# Redesigning an antibody interface with CsaA

The target was the CsaA protein from Bacillales: MATIDDFAALDIRVGTIKEAEFFEEAKIPAIKLKIDFGPEIGMKSSSAQITNRYKAEDIIGRQIVGIVNFPPRRIAGFKSEVLVLGGVPEKGDVILLTPDTEIPNGTPIA

The starting binder was an antibody Fv: VH: QVQLVQSGAEVKKPGASVKVSCKAFGYTFYAQEMHWVRQAPGQGLEWVGWIKHLFDLINYAQKFQGRVTMTRDTSISTAYMELSRLRSDDTAVYYCARDSPVERGMSIWGQGTMVTVSS VL: DIQMTQSPSSVSASVGDRVTIACRASESIDILLNWYQQRPGKAPQLLIYAADNLLSGVPSRFSGSGSGTDFTLTINSLQPEDFATYYCQQGPSTPPTFGGGTKLEIK

Co-folded model of the target and the binder:
């Protein structure tokens, strides 16, 4: 059973996608992202399996919700620092979470 | 620049209490968790507890449960640690430290506050 | 609580030497291990997080390795500023716990 302590262990922030490109080296189709989490956290990289609904050029400027305090992972040599959150209505189909209205990068989720 | 500035050294008698302050500069105080760590002279680091301001959650090391109180005043970006019923083995440098927003490590430390408990 | 055991407790070395410091956890902590440097009279400073990730600005002569229960900090080609005490610490698990420290002294 999860508790509030489990939720509070996650550092979840709002960021804005600044760069995006198709991840050619990945075995499962993905997009490499550079995300601005504001001046205190900075720019972070992520690999997201979101190609079913999104093209890289169409998501630059979009705000997202990401977990920033997981250990970094290497995916085909690419360092992924953030888990970007999305809804999964079907296996392999990911819809990005975004704030209802624009808010500052680095805003925490509680 | 991000920094933590602590209150000055204290000399206390056994049985007294001490309250150490830690003022934060250069970052969003309420969005980050704060740790308190102490170090007795010539000894290693010992975790005292943390406060997660965003969630109003506090956790104390079992050794200090019942004697330590951690509070904060977000209007002045200041955290406090109070330790009661002091004894000579509480003599230590007490540090506040902010957890890293990225690395899950204590990346920013205060300068330390020496608390001396002597009879 | 997860106990962290460091070895050696002290080591004497010369500038230019290679030094290895070990840290063992009492149960698996995956890669959730941090390394700190503490110079005399100063607060600790984070060097390495998640076993092998150097903080920005940490010299490349520092490296970390390990997973599970056994971890190593290595310093290649020691410099005068590296003579300090080093602590390992297991990640965000409550309570966070530190190793006993390794004092690195000039020979």
């Amino acid at each position: 059973m999860a508790t509030i302590d489990d939720f509070a262990a996650l550092d979840i922030r709002v960021g804005t996608i600044k760069e995006a490109e198709f991840f050619e080296e990945a075995k499962i189709p993905a997009i490499k992202l550079k995300i601005d989490f504001g001046p205190e956290i900075g720019m972070k990289s992520s690999s997201a399996q979101i190609t079913n609904r999104y093209k890289a050029e169409d998501i630059i400027g979009r705000q997202i919700v990401g977990i920033v305090n997981f250990p970094p992972r290497r995916i085909a040599g690419f360092k992924s620092e953030v888990l970007v959150l999305g809804g999964v209505p079907e296996k392999g189909d990911v819809i990005l979470l975004t704030p209802d209205t624009e808010i500052p990068n680095g805003t925490p989720i509680a | 620049q991000v920094q933590l500035v602590q209150s000055g050294a204290e000399v206390k008698k056994p049985g007294a209490s001490v309250k150490v302050s830690c003022k934060a500069f250069g970052y969003t105080f309420y969005a980050q968790e704060m740790h308190w760590v102490r170090q007795a002279p010539g000894q290693g680091l010992e975790w005292v507890g943390w406060i997660k301001h965003l969630f109003d959650l506090i956790n104390y090391a079992q050794k200090f449960q019942g004697r330590v109180t951690m509070t904060r005043d977000t209007s002045i970006s200041t955290a406090y640690m109070e330790l009661s019923r002091l004894r000579s083995d509480d003599t230590a440098v007490y540090y506040c430290a902010r957890d890293s927003p990225v690395e899950r490590g204590m990346s920013i430390w205060g300068q330390g506050t020496m608390v001396t408990v002597s009879s | 609580d997860i106990q962290m055991t460091q070895s050696p407790s002290s080591v004497s070395a010369s500038v230019g030497d290679r030094v290895t410091i070990a840290c063992r956890a009492s149960e698996s902590i995956d890669i959730l291990l941090n390394w700190y440097q503490q110079r005399p009279g100063k607060a600790p400073q984070l060097l390495i997080y998640a076993a092998d990730n150097l903080l920005s600005g940490v010299p490349s002569r520092f490296s970390g390795s390990g997973s599970g229960t056994d971890f190593t900090l290595t310093i290649n080609s020691l410099q005068p500023e590296d003579f300090a005490t080093y602590y390992c610490q297991q990640g965000p698990s409550t309570p966070p716990t530190f190793g006993g420290g390794t004092k690195l002294e000039i020979k």

Binder residues are marked HC (heavy chain) or LC (light chain) and numbered sequentially along each chain, not by an antibody scheme. None of these antibodies was made or assayed, so every structure and outcome is a prediction.

In the starting model, HC Leu54, Phe55 and Leu57 covered a nonpolar patch formed by target Ile4, Phe7, Ala8, Pro108 and Ala110. CDR-H1 hydrogen-bonded to target Arg13 and Glu40, while CDR-H3 lay against target Ile41, Lys44 and Asn69. The light chain rested on target Pro71 and Pro72.

## Trial 1

HC Val102, which lay against target Lys44, was changed to Gly, and LC Ile31, on target Pro71, to Ala. The pair outperformed the starting design in silico and became the running best.

HC Gly102 made a backbone hydrogen bond to target Asp11, while LC Ala31 had no lasting contact. Removing the branched valine may have let the main chain approach the carboxylate.

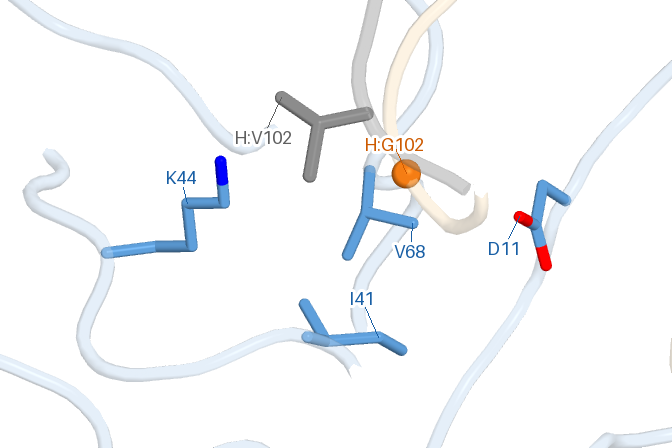
HC Val102 to Gly, with the old side chain gray, the new residue orange, and target Asp11, Ile41, Lys44 and Val68 blue. The close-ups each come from a single predicted structure, whose polar contacts are dashed; the text counts only contacts that most of the models share.

## Trial 2

The replacements were HC Gln32 to Leu and LC Pro95 to Lys. The glutamine grazed target Arg13, and the proline had no stable target contact. The calculation strongly disfavored the result.

No reliable bound structure emerged. Leucine cannot hydrogen-bond to arginine through its side chain, and losing proline could loosen CDR-L3, so either might have been responsible.

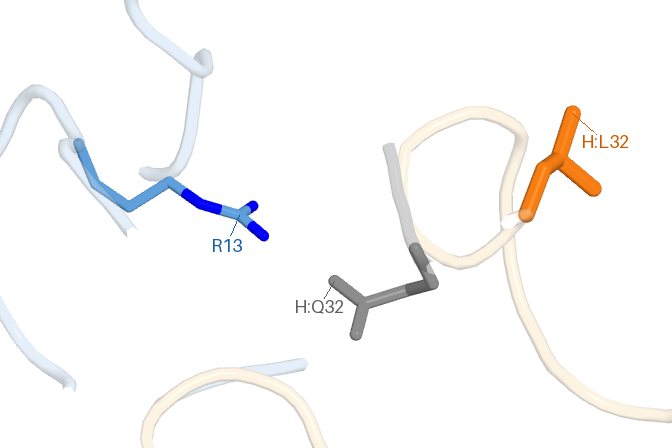
HC Gln32 to Leu, beside target Arg13.

## Trial 3

HC Gln32 to Leu, near target Arg13, was paired with HC Phe55 to Leu, whose original ring sat against target Phe7, Ala8 and Ala110. This design ranked far worse than the running best.

Its placement was uncertain. Leucine is hydrophobic too, but may cover that patch less fully than a flat ring.

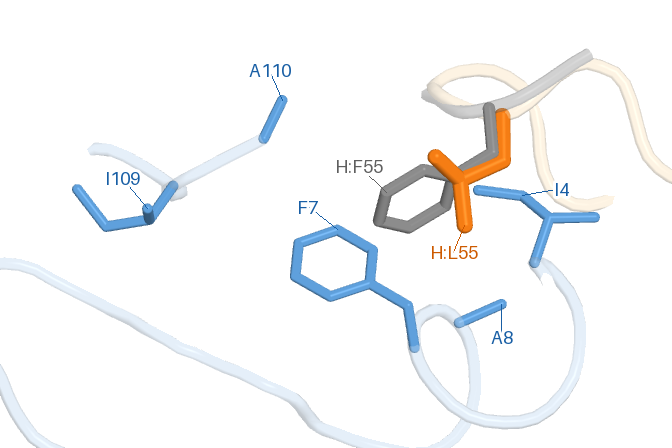
HC Phe55 to Leu, with target Ile4, Phe7, Ala8, Ile109 and Ala110.

## Trial 4

This trial combined HC Glu33 to Leu, HC Phe55 to Leu and LC Leu32 to Phe. The glutamate had no persistent target partner, HC Phe55 occupied the nonpolar patch, and LC Leu32 touched target Pro71. The set was predicted to be severely damaging.

There was no trustworthy complex to inspect. Loss of the HC Phe55 ring was again a suspect, though not an isolated one.

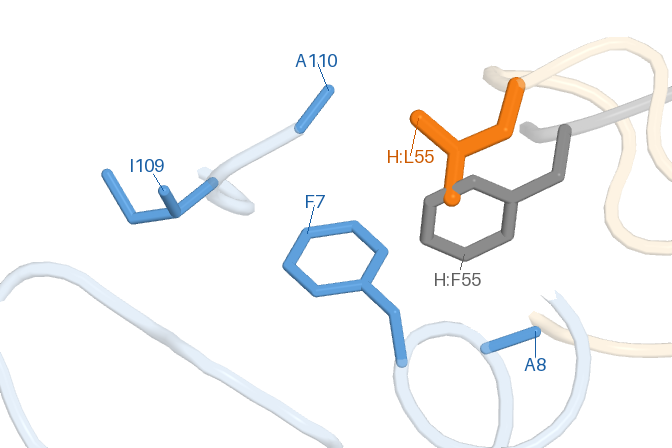
HC Phe55 to Leu, facing target Phe7, Ala8, Ile109 and Ala110.

## Trial 5

In CDR-H1, HC Tyr27, which brushed target Glu40, went to Asn. HC Ala31, whose backbone hydrogen-bonded to target Arg13, went to Gln. The variant underperformed by a wide margin in silico.

Its contacts could not be assigned. Position 27 often supports this loop's fold, so a distorted loop is one possibility.

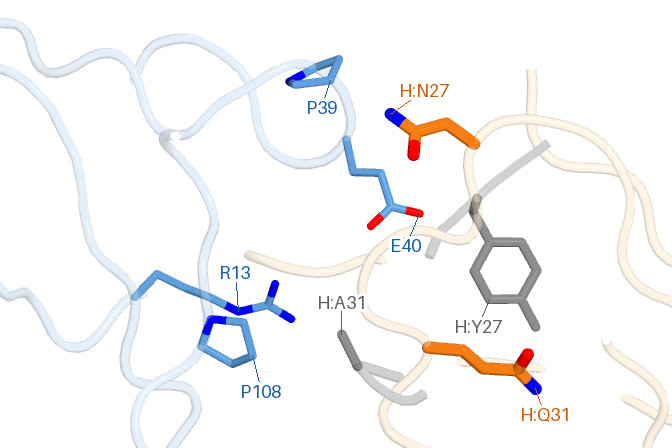
HC Ala31 to Gln and HC Tyr27 to Asn, with target Arg13, Pro39, Glu40 and Pro108.

## Trial 6

Three residues lacking regular target contact were changed: HC Met34 to Ile, LC Gly91 to Ala and LC Thr94 to Ser. Together they ranked worse.

None of the new residues engaged the target, although HC Gln32 gained a hydrogen bond to target Arg13. The contacts did not explain the decline.

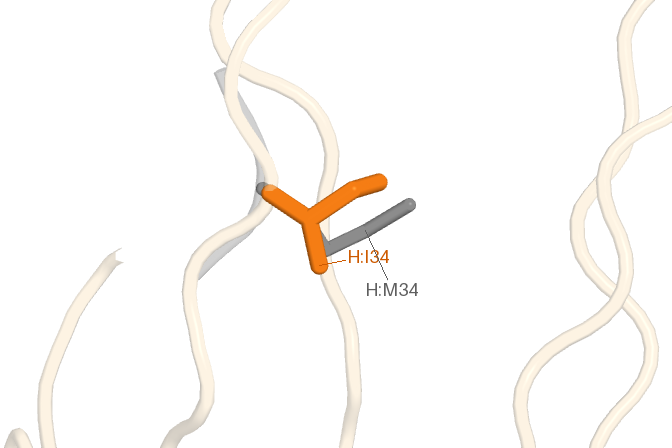
HC Met34 to Ile, with no target residue near enough to draw.

## Trial 7

HC Thr28 to Lys came with HC Glu103 to Asn. The threonine hydrogen-bonded to target Glu40 through both backbone and side chain, while HC Glu103 skimmed target Lys44 and Val68. The pair was heavily disfavored by the calculation.

HC Lys28 lost hold of the target. HC Asn103 settled against target Asn69, which HC Arg104 left, and HC Arg98 formed a salt bridge with target Glu40. That bridge apparently could not offset the losses, perhaps because threonine's short hydroxyl side chain had positioned CDR-H1 precisely.

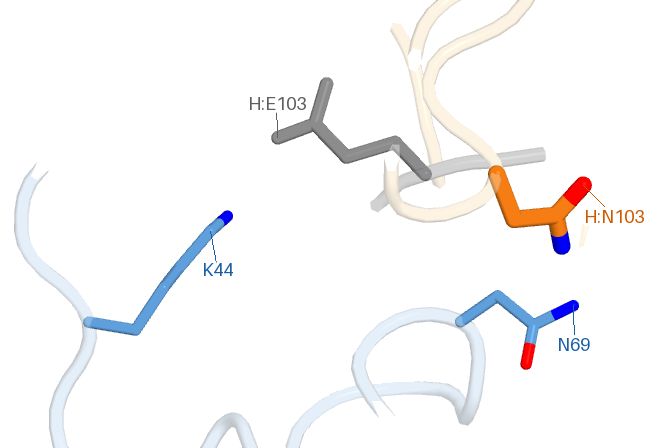
HC Glu103 to Asn, near target Lys44 and Asn69.

## Trial 8

HC Gly102, bonded through its backbone to target Asp11, was changed to Ile, and LC Asn53, on target Pro72, to Tyr. In silico, the design underperformed the running best.

HC Ile102 met target Ile41 but gave up the bond to target Asp11. LC Tyr53 stayed on target Pro72, and HC Arg104 gained a hydrogen bond to the backbone of target Asn69. As in trial 1, a branched residue at HC 102 seemed to hinder the backbone's approach.

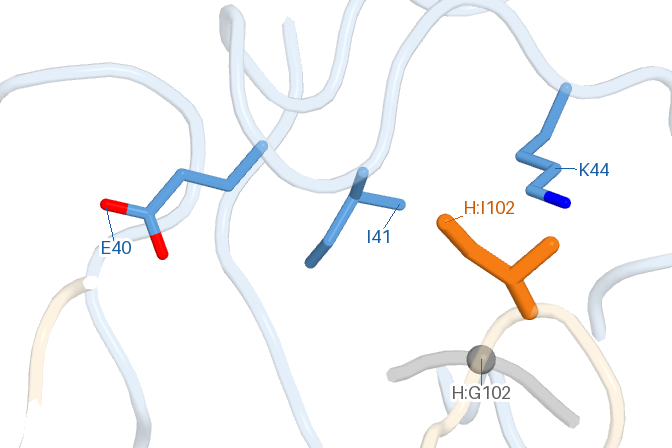
HC Gly102 to Ile, with the old binder overlaid on the new pose near target Glu40, Ile41 and Lys44.

## Trial 9

HC Gln32 to Leu and HC Phe55 to Leu were joined by LC Asn53 to Glu. The original residues met target Arg13, the nonpolar patch and target Pro72, respectively. The combination ranked far worse.

No dependable binding mode was found. The HC pair had already fared poorly in trial 3, so little could be learned about the glutamate.

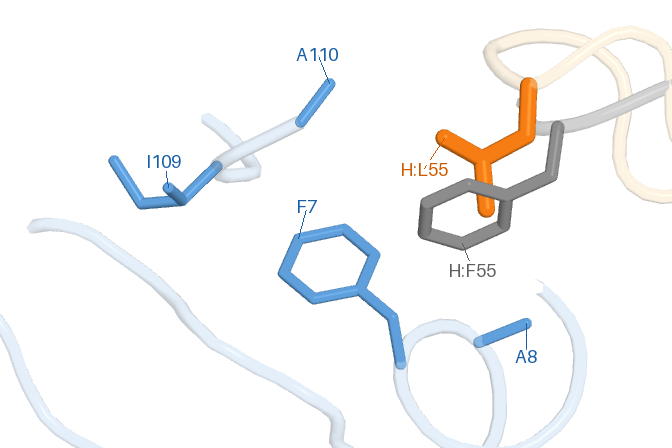
HC Phe55 to Leu, alongside target Phe7, Ala8, Ile109 and Ala110.

## Trial 10

The replacements were HC Ala31 to Leu, HC Gly102 to Ile and LC Leu32 to Tyr. The HC residues made backbone bonds to target Arg13 and Asp11, respectively, and LC Leu32 rested on target Pro71. The calculation disfavored them sharply.

The complex could not be modelled with confidence. All three added bulk, which may have crowded the close backbone contacts.

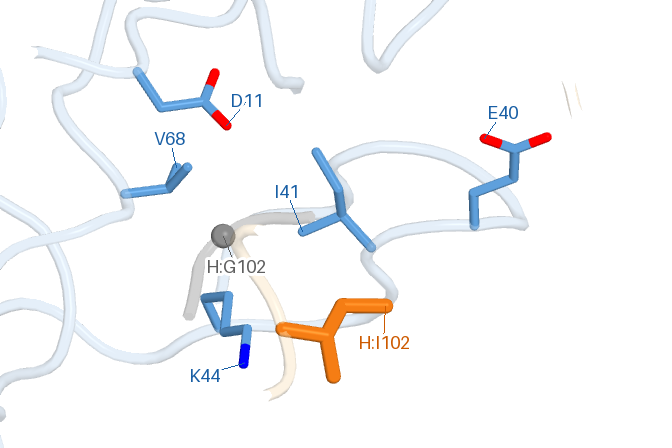
HC Gly102 to Ile, among target Asp11, Glu40, Ile41, Lys44 and Val68.

## Trial 11

HC Gln32, Met34 and Phe55 were each changed to Leu. The first bordered target Arg13, the second had no settled contact, and the third covered the nonpolar patch. This was predicted to be highly damaging.

The geometry was unresolved, and HC Leu34 evidently did not rescue the other two replacements.

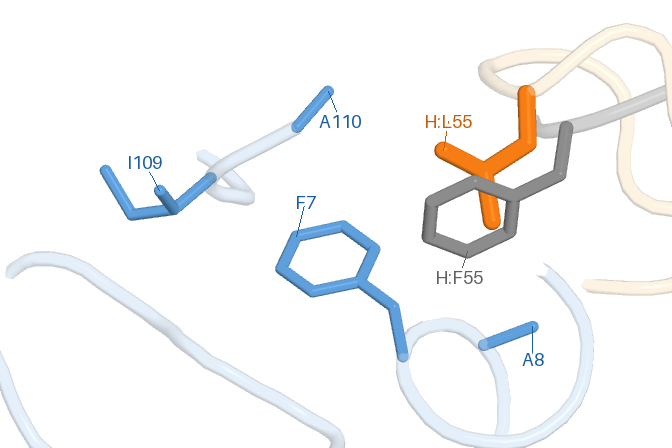
HC Phe55 to Leu, shown with target Phe7, Ala8, Ile109 and Ala110.

## Trial 12

HC Ala31, the backbone partner of target Arg13, went to Asp, and HC Leu57, against target Ile4, went to His. The variant ranked much worse.

Without a credible pose, any reason is tentative. Histidine may be too polar for target Ile4, and placing an acid near an arginine does not guarantee a salt bridge.

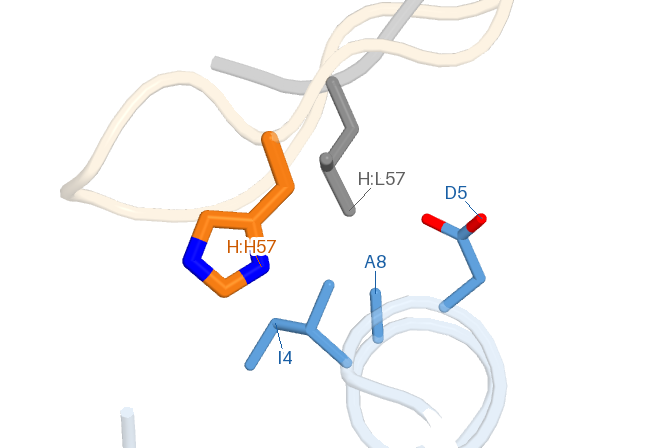
HC Leu57 to His, near target Ile4, Asp5 and Ala8.

## Trial 13

HC Tyr27 to Ser and HC Tyr30 to His accompanied LC Asn53 to Gln. The tyrosines lightly touched target Glu40 and Pro108, respectively, and the asparagine lay on target Pro72. The design greatly underperformed in silico.

No clear arrangement emerged. Despite their marginal contacts, the tyrosines may have helped to shape CDR-H1.

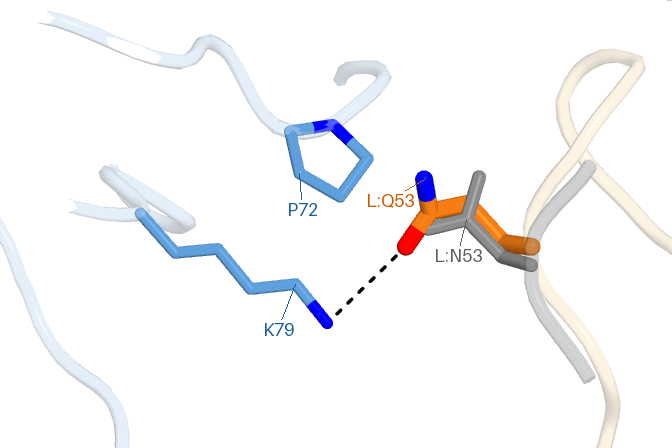
LC Asn53 to Gln, beside target Pro72 and Lys79.

## Trial 14

HC Tyr27, at the edge of target Glu40, was changed to Asn, and HC Gly102, the partner of target Asp11, to Ile. The calculation strongly disfavored this pairing.

The bound structure was uncertain. Each replacement had appeared in other disfavored designs, but never alone, so their effects could not be separated.

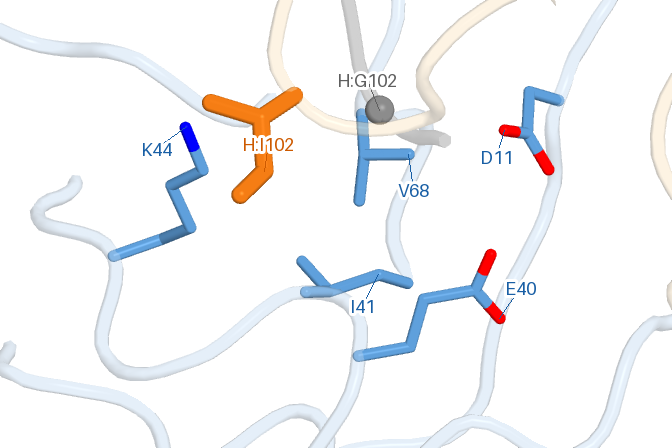
HC Gly102 to Ile, with target Asp11, Glu40, Ile41, Lys44 and Val68.

## Trial 15

LC Leu32 to Phe and LC Asn53 to Trp altered residues lying on target Pro71 and Pro72, respectively. The pair was predicted to be advantageous and joined the running best.

LC Phe32 remained on target Pro71, while LC Trp53 spanned target Pro72, Arg74 and Lys79. Next door, LC Asp52 gained a salt bridge with target Arg74. Aromatic faces fit well against proline rings and the long side chains of basic residues, which probably helped. LC Phe32 had also been present in trial 4, suggesting that the HC replacements caused that decline.

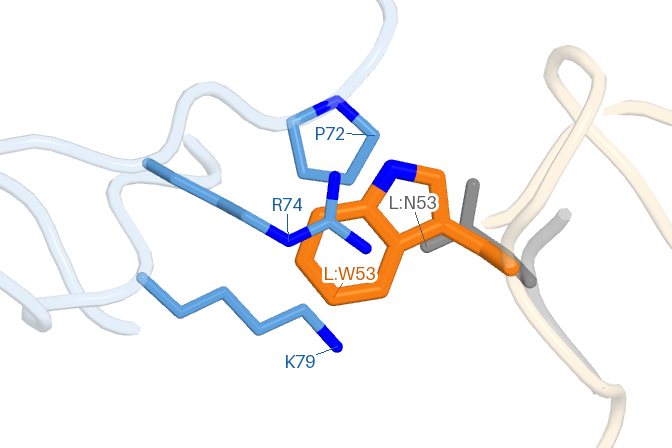
LC Asn53 to Trp, with target Pro72, Arg74 and Lys79.

## Trial 16

HC Glu103, which grazed target Lys44, was changed to Val. With it came LC Gly91 to Ala and LC Pro92 to Phe, at positions without lasting target contact. The design ranked better and became the running best.

HC Val103 only brushed target Asn69, and neither LC residue engaged the target, but HC Pro101 gained contact with target Glu40. The benefit may have been indirect, through loop shape, and no single replacement could be credited.

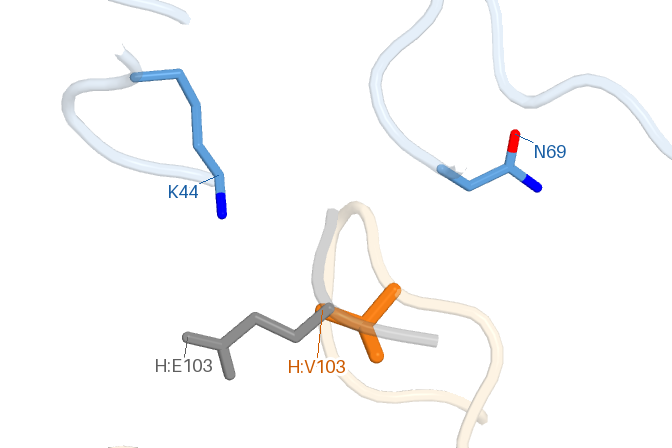
HC Glu103 to Val, near target Lys44 and Asn69.

## The overall best design

The best design came from trial 16: VH: QVQLVQSGAEVKKPGASVKVSCKAFGYTFYAQEMHWVRQAPGQGLEWVGWIKHLFDLINYAQKFQGRVTMTRDTSISTAYMELSRLRSDDTAVYYCARDSPGVRGMSIWGQGTMVTVSS VL: DIQMTQSPSSVSASVGDRVTIACRASESIDAFLNWYQQRPGKAPQLLIYAADWLLSGVPSRFSGSGSGTDFTLTINSLQPEDFATYYCQQAFSTPPTFGGGTKLEIK

It carried HC Val102 to Gly, HC Glu103 to Val, LC Ile31 to Ala, LC Leu32 to Phe, LC Asn53 to Trp, LC Gly91 to Ala and LC Pro92 to Phe. It ranked far better than the start, although its interface was predicted with only moderate confidence.

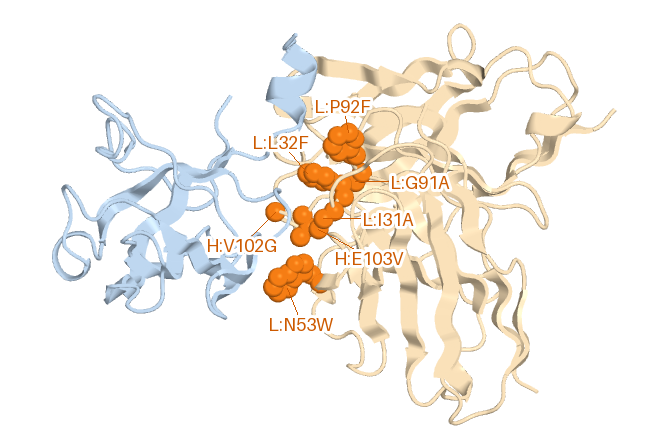
The final complex, with the target pale blue, the binder pale orange, and side chains that differ from the start as orange spheres.

## What CsaA wants from a binder

Because replacements always came in groups, preferences at single positions are inferences. The predictions favored keeping aromatic HC Phe55 and aliphatic HC Leu54 and Leu57 on the nonpolar patch, with HC Lys52 bonding to the backbone of target Ala8. In the best design, the target's charged residues were met by close hydrogen bonds: HC Thr28 with target Glu40, small HC Ala31 and polar HC Gln32 with target Arg13.

In CDR-H3, HC Pro101 and Arg104 supplied packing. Glycine was favored at HC 102, although its bond to target Asp11 was absent from the final model. Around target Pro71 and Pro72, the predictions favored the aromatic rings of LC Phe32, Tyr49 and Trp53, with acidic LC Asp52 facing target Arg74.

The features to avoid were those recurring in disfavored designs: leucine at HC 32 or 55, larger residues at HC 31, isoleucine at HC 102, and loss of the HC Tyr27 ring.